# Tuning a nanobody against a Comamonas DUF4375 protein

The target is a DUF4375 domain-containing protein from Comamonas.

Target sequence: MTAENSLPEDAVSHEELLDLGARLQQALKNRADPQQPVSQAVTDVMLAAFIARNLHQGGFAQLFFNAQGGYLREMADMLQNVNARNTLNLYERAVRVCLADKPGYQSFLASDFVSDSALKNALHEVSLDYFASGLQFELEAAAQLRLVCQQARIWLRQHSCL

Starting nanobody, numbered sequentially: QVQLQESGGGLVQAGGSLRLSCAASGRSIDDLDMGWYRQAPGKERELVATINFLDITKYADSVRGRFTIARDNAKNTVYLQMNSLNPEDTAVYYCNAVRPRFLGLGAEEYWGQGTQVTVSS

Co-folded model of the target and the binder:
Amino acid sequence: MTAENSLPEDAVSHEELLDLGARLQQALKNRADPQQPVSQAVTDVMLAAFIARNLHQGGFAQLFFNAQGGYLREMADMLQNVNARNTLNLYERAVRVCLADKPGYQSFLASDFVSDSALKNALHEVSLDYFASGLQFELEAAAQLRLVCQQARIWLRQHSCL
Amino acid sequence: QVQLQESGGGLVQAGGSLRLSCAASGRSIDDLDMGWYRQAPGKERELVATINFLDITKYADSVRGRFTIARDNAKNTVYLQMNSLNPEDTAVYYCNAVRPRFLGLGAEEYWGQGTQVTVSS
């Protein structure tokens, strides 16, 4: 039986990130004042969990389909803030693919996701480069993502006591 | 924080044309859905036209074919070209900018203070 806990001590695992993201999302949903600003750390963890889940599930096509145009600049800013330079480069390439074909992007966002298209194929090429490079966003962001997650956990403790 | 400032309203004779402008400041509008609404005296505010972040437009049936919404992201401005105006178009016209809630993160919604359009017969 091989050991499964090979991640560096300062890394945030995929499962830990998604769990924290889900708990933050529930806390945001339960807020008394949904217009109250949230901390940058909470925003960054929510976006990091979203990116990690969607890249794992279906690459950049899944990511942009589920984002539906939301928070695209903030996702790039978060990737820069956590020093995920290679993931950021691929993310920005995928954004350029979408914006270079706005009618195709509109059709893609309005589609059932399953239908093939030139835009989906172009996004798939970016996804293949992400997977072929051996990138795992969480490992690339390691220590900086851990610090951001620690700050978000402080917020969560302060706002999940009912 | 976005501030929206409408201009271009005024008095015009029936059959005439006006172009309304909505200049945004405080942030780029390139990822916002923009729109024009109007409210005549004693009536509820109603949608006139929208243009989403990908430049997809929608129009109220009462203005289709006469009004055109356009976005100029380089000038951070959205326009409403109004042709073949009639007295029923008389209203205060409001600019709107919106980004919906995402993952429980905050929505953005902004309104201008409005510009009066009066169409005389």

Every structure and change in binding described here is computed, not measured.

## Step 1: Leu54Val

Q: Binder Leu54, in CDR2, rests against target Lys102, Tyr105 and Gln106. What does a shorter valine do?

A: Predicted affinity is far lower, and no reliable binding pose emerges. The starting design may depend on leucine's reach to this helix.

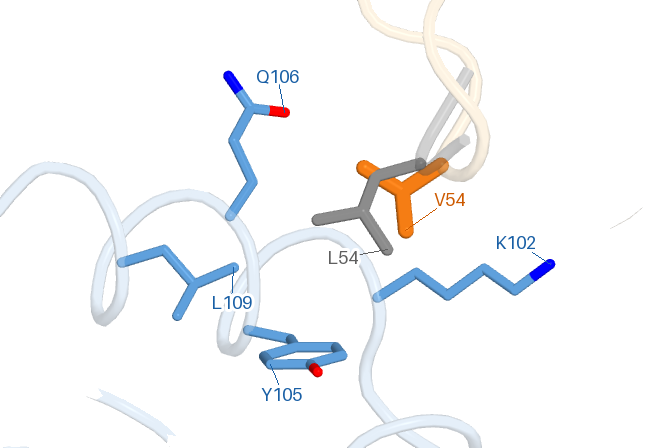
Leu54Val, laid onto the earlier design's pose, with the old side chain gray, the new one orange and target Lys102, Tyr105, Gln106 and Leu109 blue. In every panel, a dashed line is a polar contact in that particular model; the text goes by what most predictions agree on, which may be fewer bonds.

## Step 2: Glu108Arg

Q: Binder Glu108, in CDR3, has no lasting target contact. Does reversing its charge matter?

A: The variant ranks better and becomes the current lead. Arg108 makes no consistent contact either, but binder Arg27 gains contact with target Arg73 and a salt bridge to Glu74, while binder Asp31 meets target Leu72. The benefit seems indirect.

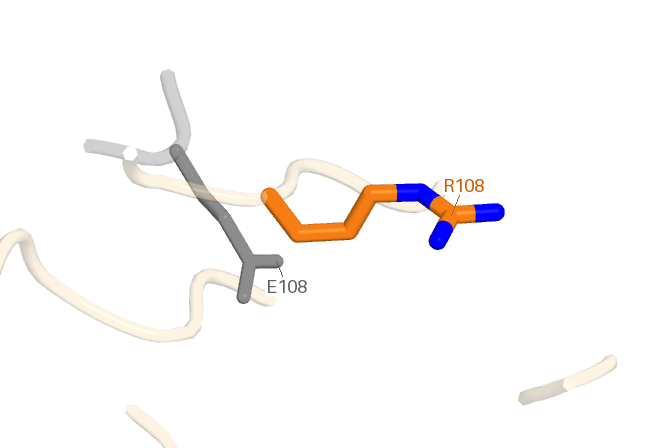
Glu108Arg, with no target residue close enough to draw.

## Step 3: Leu54Val + Arg99Ser

Q: Binder Leu54 touches target Tyr105 and Gln106, while CDR3's Arg99 hydrogen-bonds to target Tyr71 and forms a salt bridge with Glu74. What if both shrink?

A: The pair ranks far worse and cannot be placed with confidence. Valine alone was already costly, so serine's share is unclear.

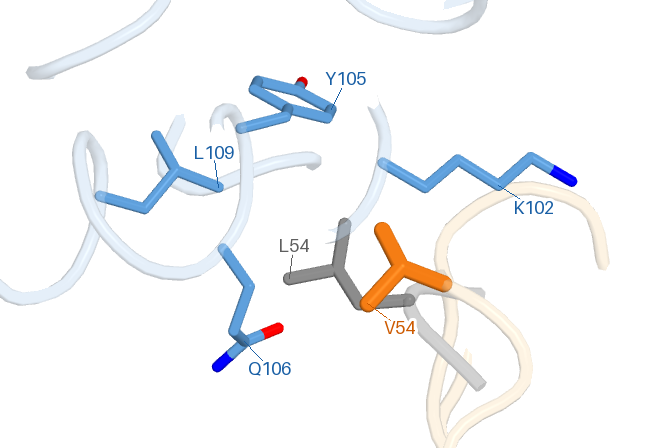
Leu54Val beside target Lys102, Tyr105, Gln106 and Leu109.

## Step 4: Phe102Leu

Q: CDR3's Phe102 nestles among target Leu47, Phe50, Ala67, Gly70, Tyr71 and Met75. How does leucine compare?

A: It is predicted to bind far worse, without a dependable pose. This lead probably relies on the larger ring to fill that mostly hydrophobic pocket.

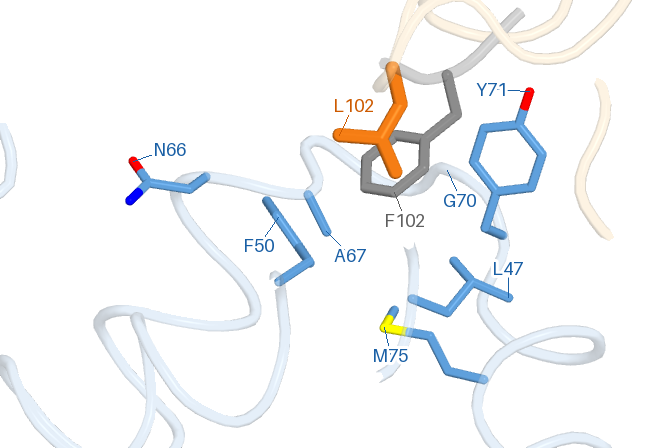
Phe102Leu among target Leu47, Phe50, Ala67, Tyr71 and Met75.

## Step 5: Asp31Ser + Gly106Leu

Q: CDR1's Asp31 touches target Leu72 and hydrogen-bonds to Arg73's backbone, near the like-charged Glu74. CDR3's Gly106 makes a backbone hydrogen bond to target Tyr71. What do serine and leucine bring?

A: Predicted affinity is much lower and the pose uncertain. Leucine may crowd the loop, but the two effects cannot be separated.

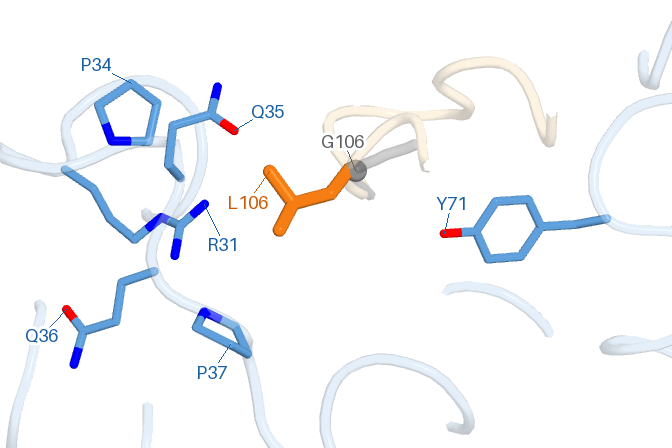
Gly106Leu near target Arg31, Pro34, Gln35 and Tyr71.

## Step 6: Phe53Leu

Q: CDR2's Phe53 lies against target Gly69, Tyr105 and Leu109, and its backbone hydrogen-bonds to Lys102. What happens with leucine?

A: The design ranks far worse. Leu53 only grazes target Leu72, Lys102 and Tyr105, suggesting that it fits this surface less closely than the ring.

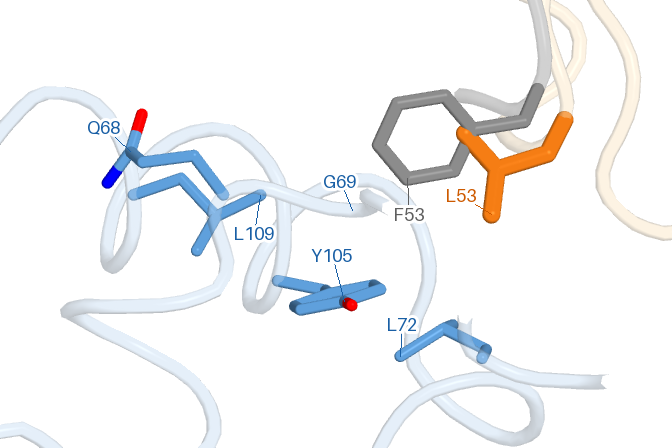
Phe53Leu with target Gly69, Leu72, Tyr105 and Leu109.

## Step 7: Phe53Trp + Phe102Gln

Q: Binder Phe53 sits by target Tyr105, and binder Phe102 by target Phe50. What if the first grows and the second turns polar?

A: Predicted binding is far worse, with no convincing pose. A polar amide in a hydrophobic pocket is a plausible cause, though tryptophan's bulk could contribute.

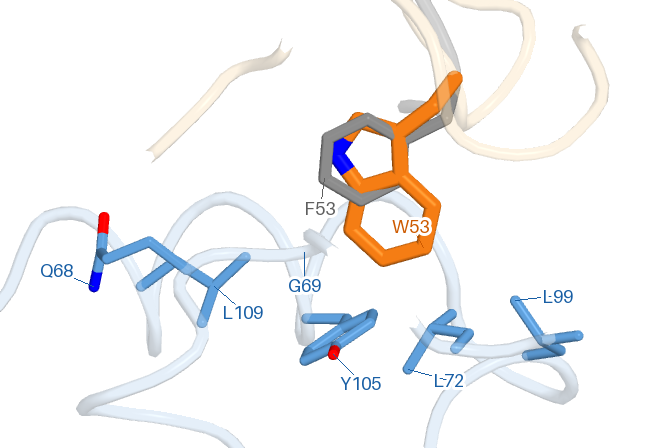
Phe53Trp with target Gly69, Leu72, Leu99, Tyr105 and Leu109.

## Step 8: Leu103Ile + Gly106Tyr

Q: In CDR3, Leu103 contacts target Phe50 and Gly106 hydrogen-bonds to target Tyr71. How do isoleucine and tyrosine fare?

A: Together they rank much worse, leaving the pose unresolved. Either isoleucine's branching or the loss of glycine's flexibility could distort the loop.

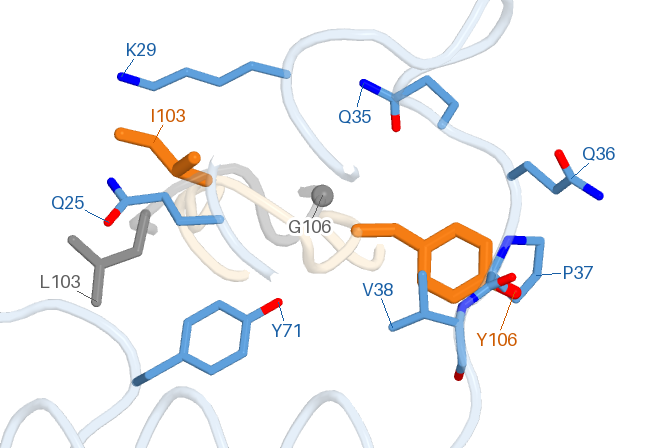
Leu103Ile + Gly106Tyr, laid onto the earlier design's pose, near target Gln25, Gln35, Val38 and Tyr71.

## Step 9: Leu54Ile + Arg99His

Q: Binder Leu54 meets target Tyr105 and Gln106, and binder Arg99 engages target Tyr71 and Glu74. What about isoleucine and histidine?

A: Predicted affinity is far lower, and the placement is unreliable. Branching near the backbone at position 54 may suit this lead poorly, and the mostly neutral histidine would probably lose the salt bridge.

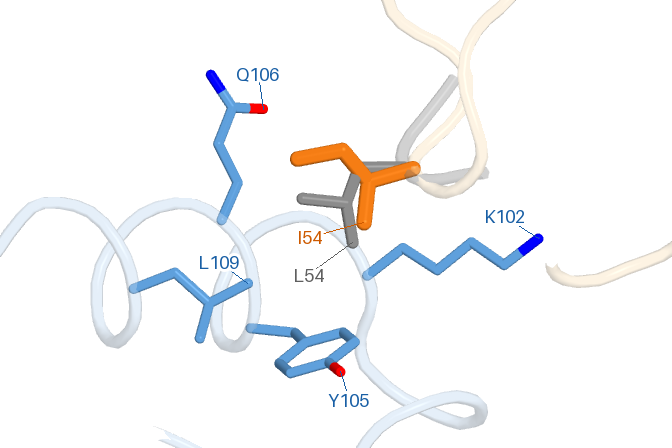
Leu54Ile beside target Lys102, Tyr105, Gln106 and Leu109.

## Step 10: Leu32Tyr

Q: CDR1's Leu32 has no regular partner on the target. What does tyrosine change?

A: This design ranks far worse, and Tyr32 finds no steady partner either. Binder Asp31 loses its hold on target Leu72 and Arg73, and binder Arg27 leaves Arg73. Other contacts appear, including a salt bridge from binder Asp30 to target Arg73, so the contacts do not clearly explain the drop.

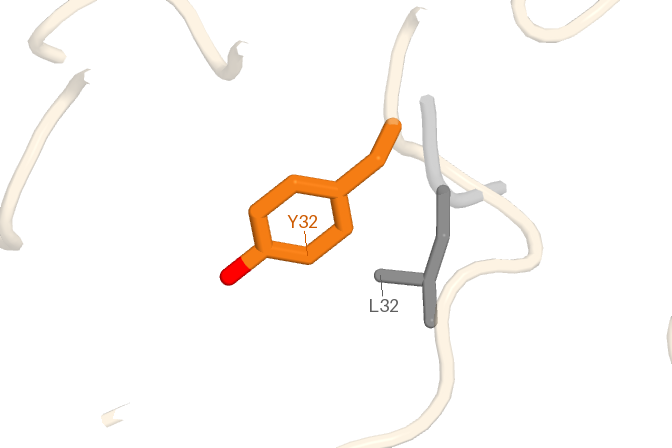
Leu32Tyr, with no target residue near enough to show.

## Step 11: Leu105Tyr + Gly106Ile

Q: CDR3's Leu105 touches target Leu28, Thr43, Met46 and Tyr71, and binder Gly106 hydrogen-bonds to that tyrosine. What if both grow?

A: The variant is predicted to bind much worse and has no trustworthy pose. The added bulk may not fit here.

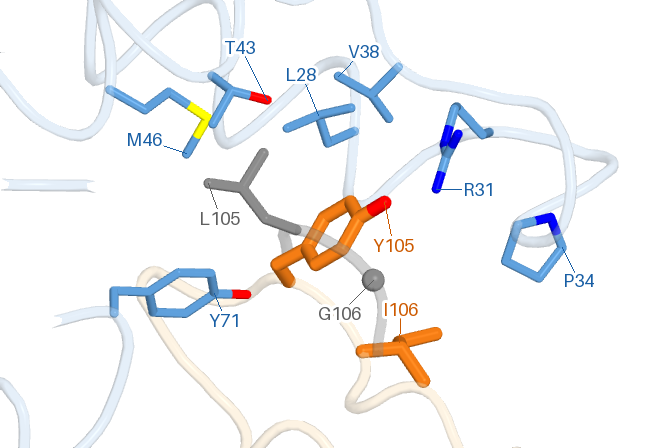
Leu105Tyr + Gly106Ile among target Leu28, Val38, Thr43, Met46 and Tyr71.

## Step 12: Asp31Leu + Arg99Ser

Q: Binder Asp31 contacts target Leu72 and Arg73 near Glu74, the salt-bridge partner of binder Arg99. What if both binder charges go?

A: Predicted affinity is higher, and both replacements join Glu108Arg in the current lead. Leu31 settles against target Leu72, Arg73, Val95 and Leu99, while Ser99 touches target Tyr71 and hydrogen-bonds to Glu74. Binder Arg27 and Asp30 gain salt bridges to target Asp77 and Arg73, respectively. Trading charge repulsion for hydrophobic contact probably helps, though neither replacement is tested alone.

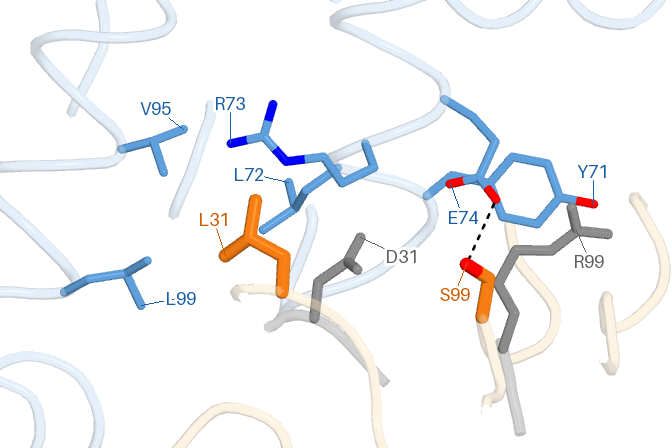
Asp31Leu + Arg99Ser with target Tyr71, Leu72, Arg73, Glu74, Val95 and Leu99.

## Step 13: Leu32Tyr + Leu54Val

Q: Binder Leu32 still lacks a steady contact, and binder Leu54 touches target Tyr105 and Gln106. How do tyrosine and valine behave together on this lead?

A: They rank better, and both enter the current lead. Tyr32 now lies against target Arg73 and Glu74, hydrogen-bonding to the latter. Val54 keeps leucine's partners, although binder Phe53 loses its backbone bond to target Lys102. Each replacement was very costly earlier, so perhaps step 12 made room for tyrosine, or the two depend on each other.

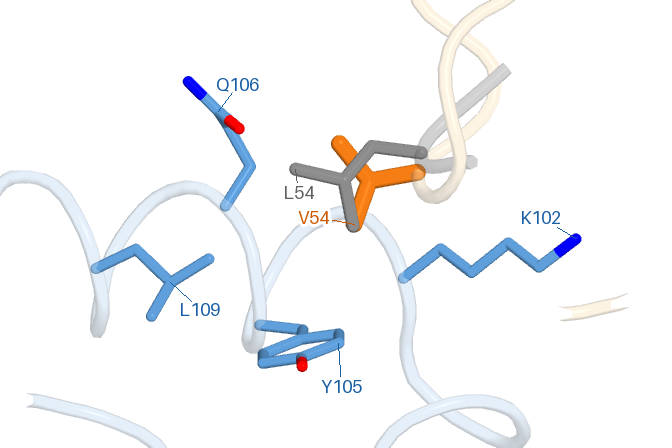
Leu54Val next to target Lys102, Tyr105, Gln106 and Leu109.

## Step 14: Phe102Leu

Q: Binder Phe102 still fills the pocket around target Leu47, Phe50 and Met75. What does leucine do now?

A: Predicted affinity is about the same, so the current lead stays. Leu102 keeps target Phe50, Ala67 and Tyr71 but misses Leu47, Gly70 and Met75. New contacts from binder Pro100 to target Gly69 and binder Tyr110 to target Glu74 may compensate, or the remodelled CDR1 may make the ring less critical.

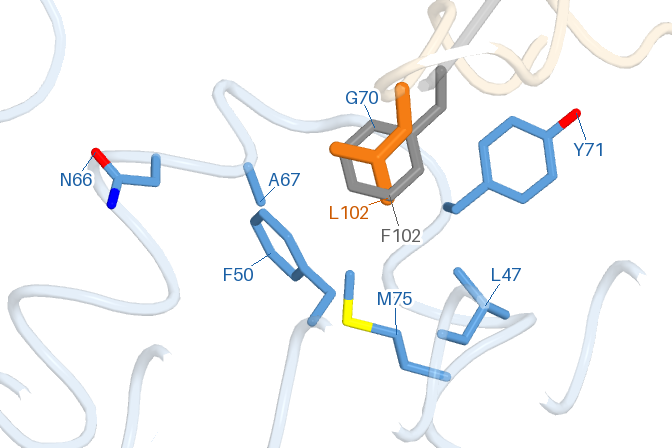
Phe102Leu surrounded by target Leu47, Phe50, Ala67, Tyr71 and Met75.

## Step 15: Phe102Leu + Gly106Pro

Q: What if that pocket replacement comes with proline at binder Gly106, whose backbone bonds to target Tyr71?

A: The ranking hardly moves, and neither replacement is kept. Pro106 preserves the hydrogen bond and touches target Val38, while binder Gly104 and Ala107 lose backbone bonds to target Arg31 and Gln35, as also happens with Phe102Leu alone. Proline's compact ring seems compatible with this loop.

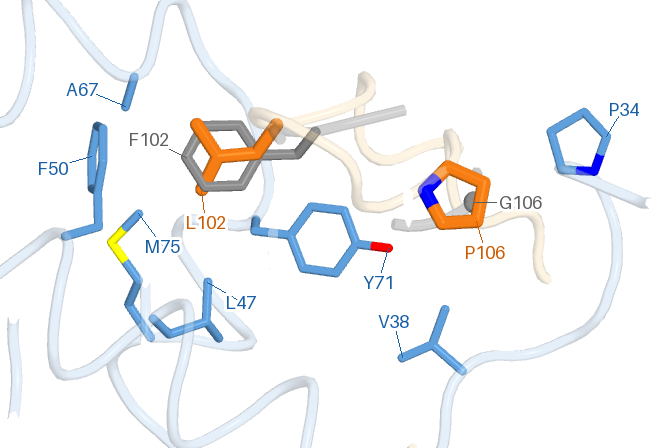
Phe102Leu + Gly106Pro with target Pro34, Val38, Phe50, Ala67 and Tyr71.

## Step 16: Phe53Ile + Phe102Leu

Q: Binder Phe53 contacts target Gly69, Tyr105 and Leu109, and binder Phe102 occupies the pocket. What if both rings go?

A: The variant is predicted to bind about as well, leaving the current lead unchanged. Ile53 touches target Tyr105 and regains the backbone bond to Lys102, which may offset lost packing. Leu102 again meets target Phe50, Ala67 and Tyr71.

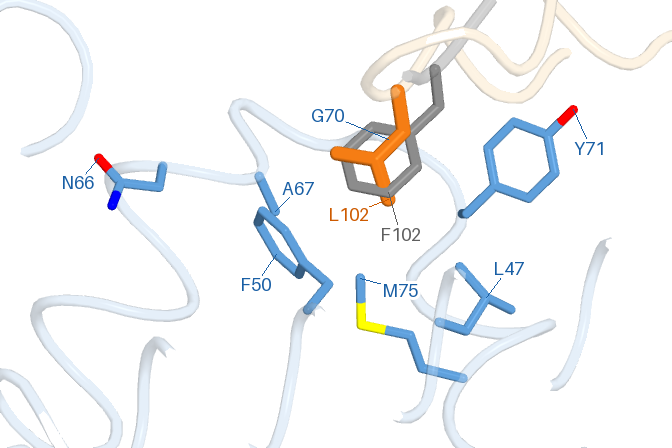
Phe102Leu beside target Leu47, Phe50, Ala67, Tyr71 and Met75.

## What this target wants

The best design comes from step 13 and carries Asp31Leu + Leu32Tyr + Leu54Val + Arg99Ser + Glu108Arg. It ranks far better than the start, with a confidently predicted interface.

Final sequence: QVQLQESGGGLVQAGGSLRLSCAASGRSIDLYDMGWYRQAPGKERELVATINFVDITKYADSVRGRFTIARDNAKNTVYLQMNSLNPEDTAVYYCNAVSPRFLGLGAREYWGQGTQVTVSS

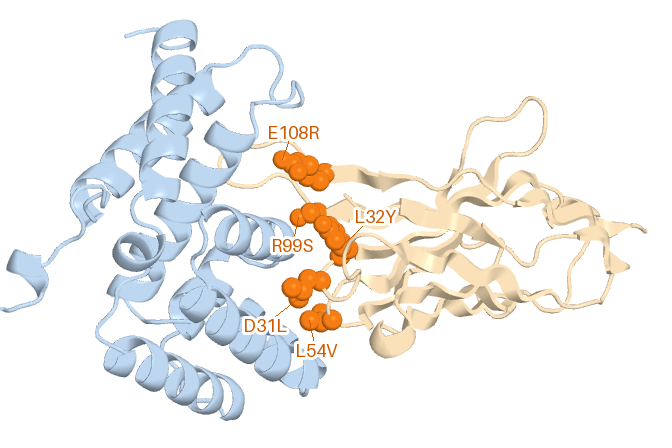
The final complex, with the target pale blue, the binder pale orange and side chains that differ from the start as orange spheres.

In CDR3, the predictions favor hydrophobic side chains: Phe102 in the pocket by target Phe50, with binder Leu103 and Leu105 alongside. Target Tyr71 is a hub, hydrogen-bonding with binder Ser99, Arg108 and the backbone of Gly106.

In CDR1, they favor leucine at 31 against target Leu72, Val95 and Leu99, paired with serine at binder position 99. In that setting, binder Tyr32 reaches target Glu74, while binder Arg27 and Asp30 complement target Asp77 and Arg73. In CDR2, nonpolar Phe53 and Val54 cover target Tyr105, and binder Asp55 pairs with target Lys102.

The predictions argue against leucine at binder position 53. They also disfavor glutamine at 102 and bulky side chains at 106, although those appear only in paired replacements. Context matters throughout: Leu32Tyr, Leu54Val and Phe102Leu each rank far worse on an early lead, yet are accommodated once Leu31 and Ser99 are present alongside other replacements.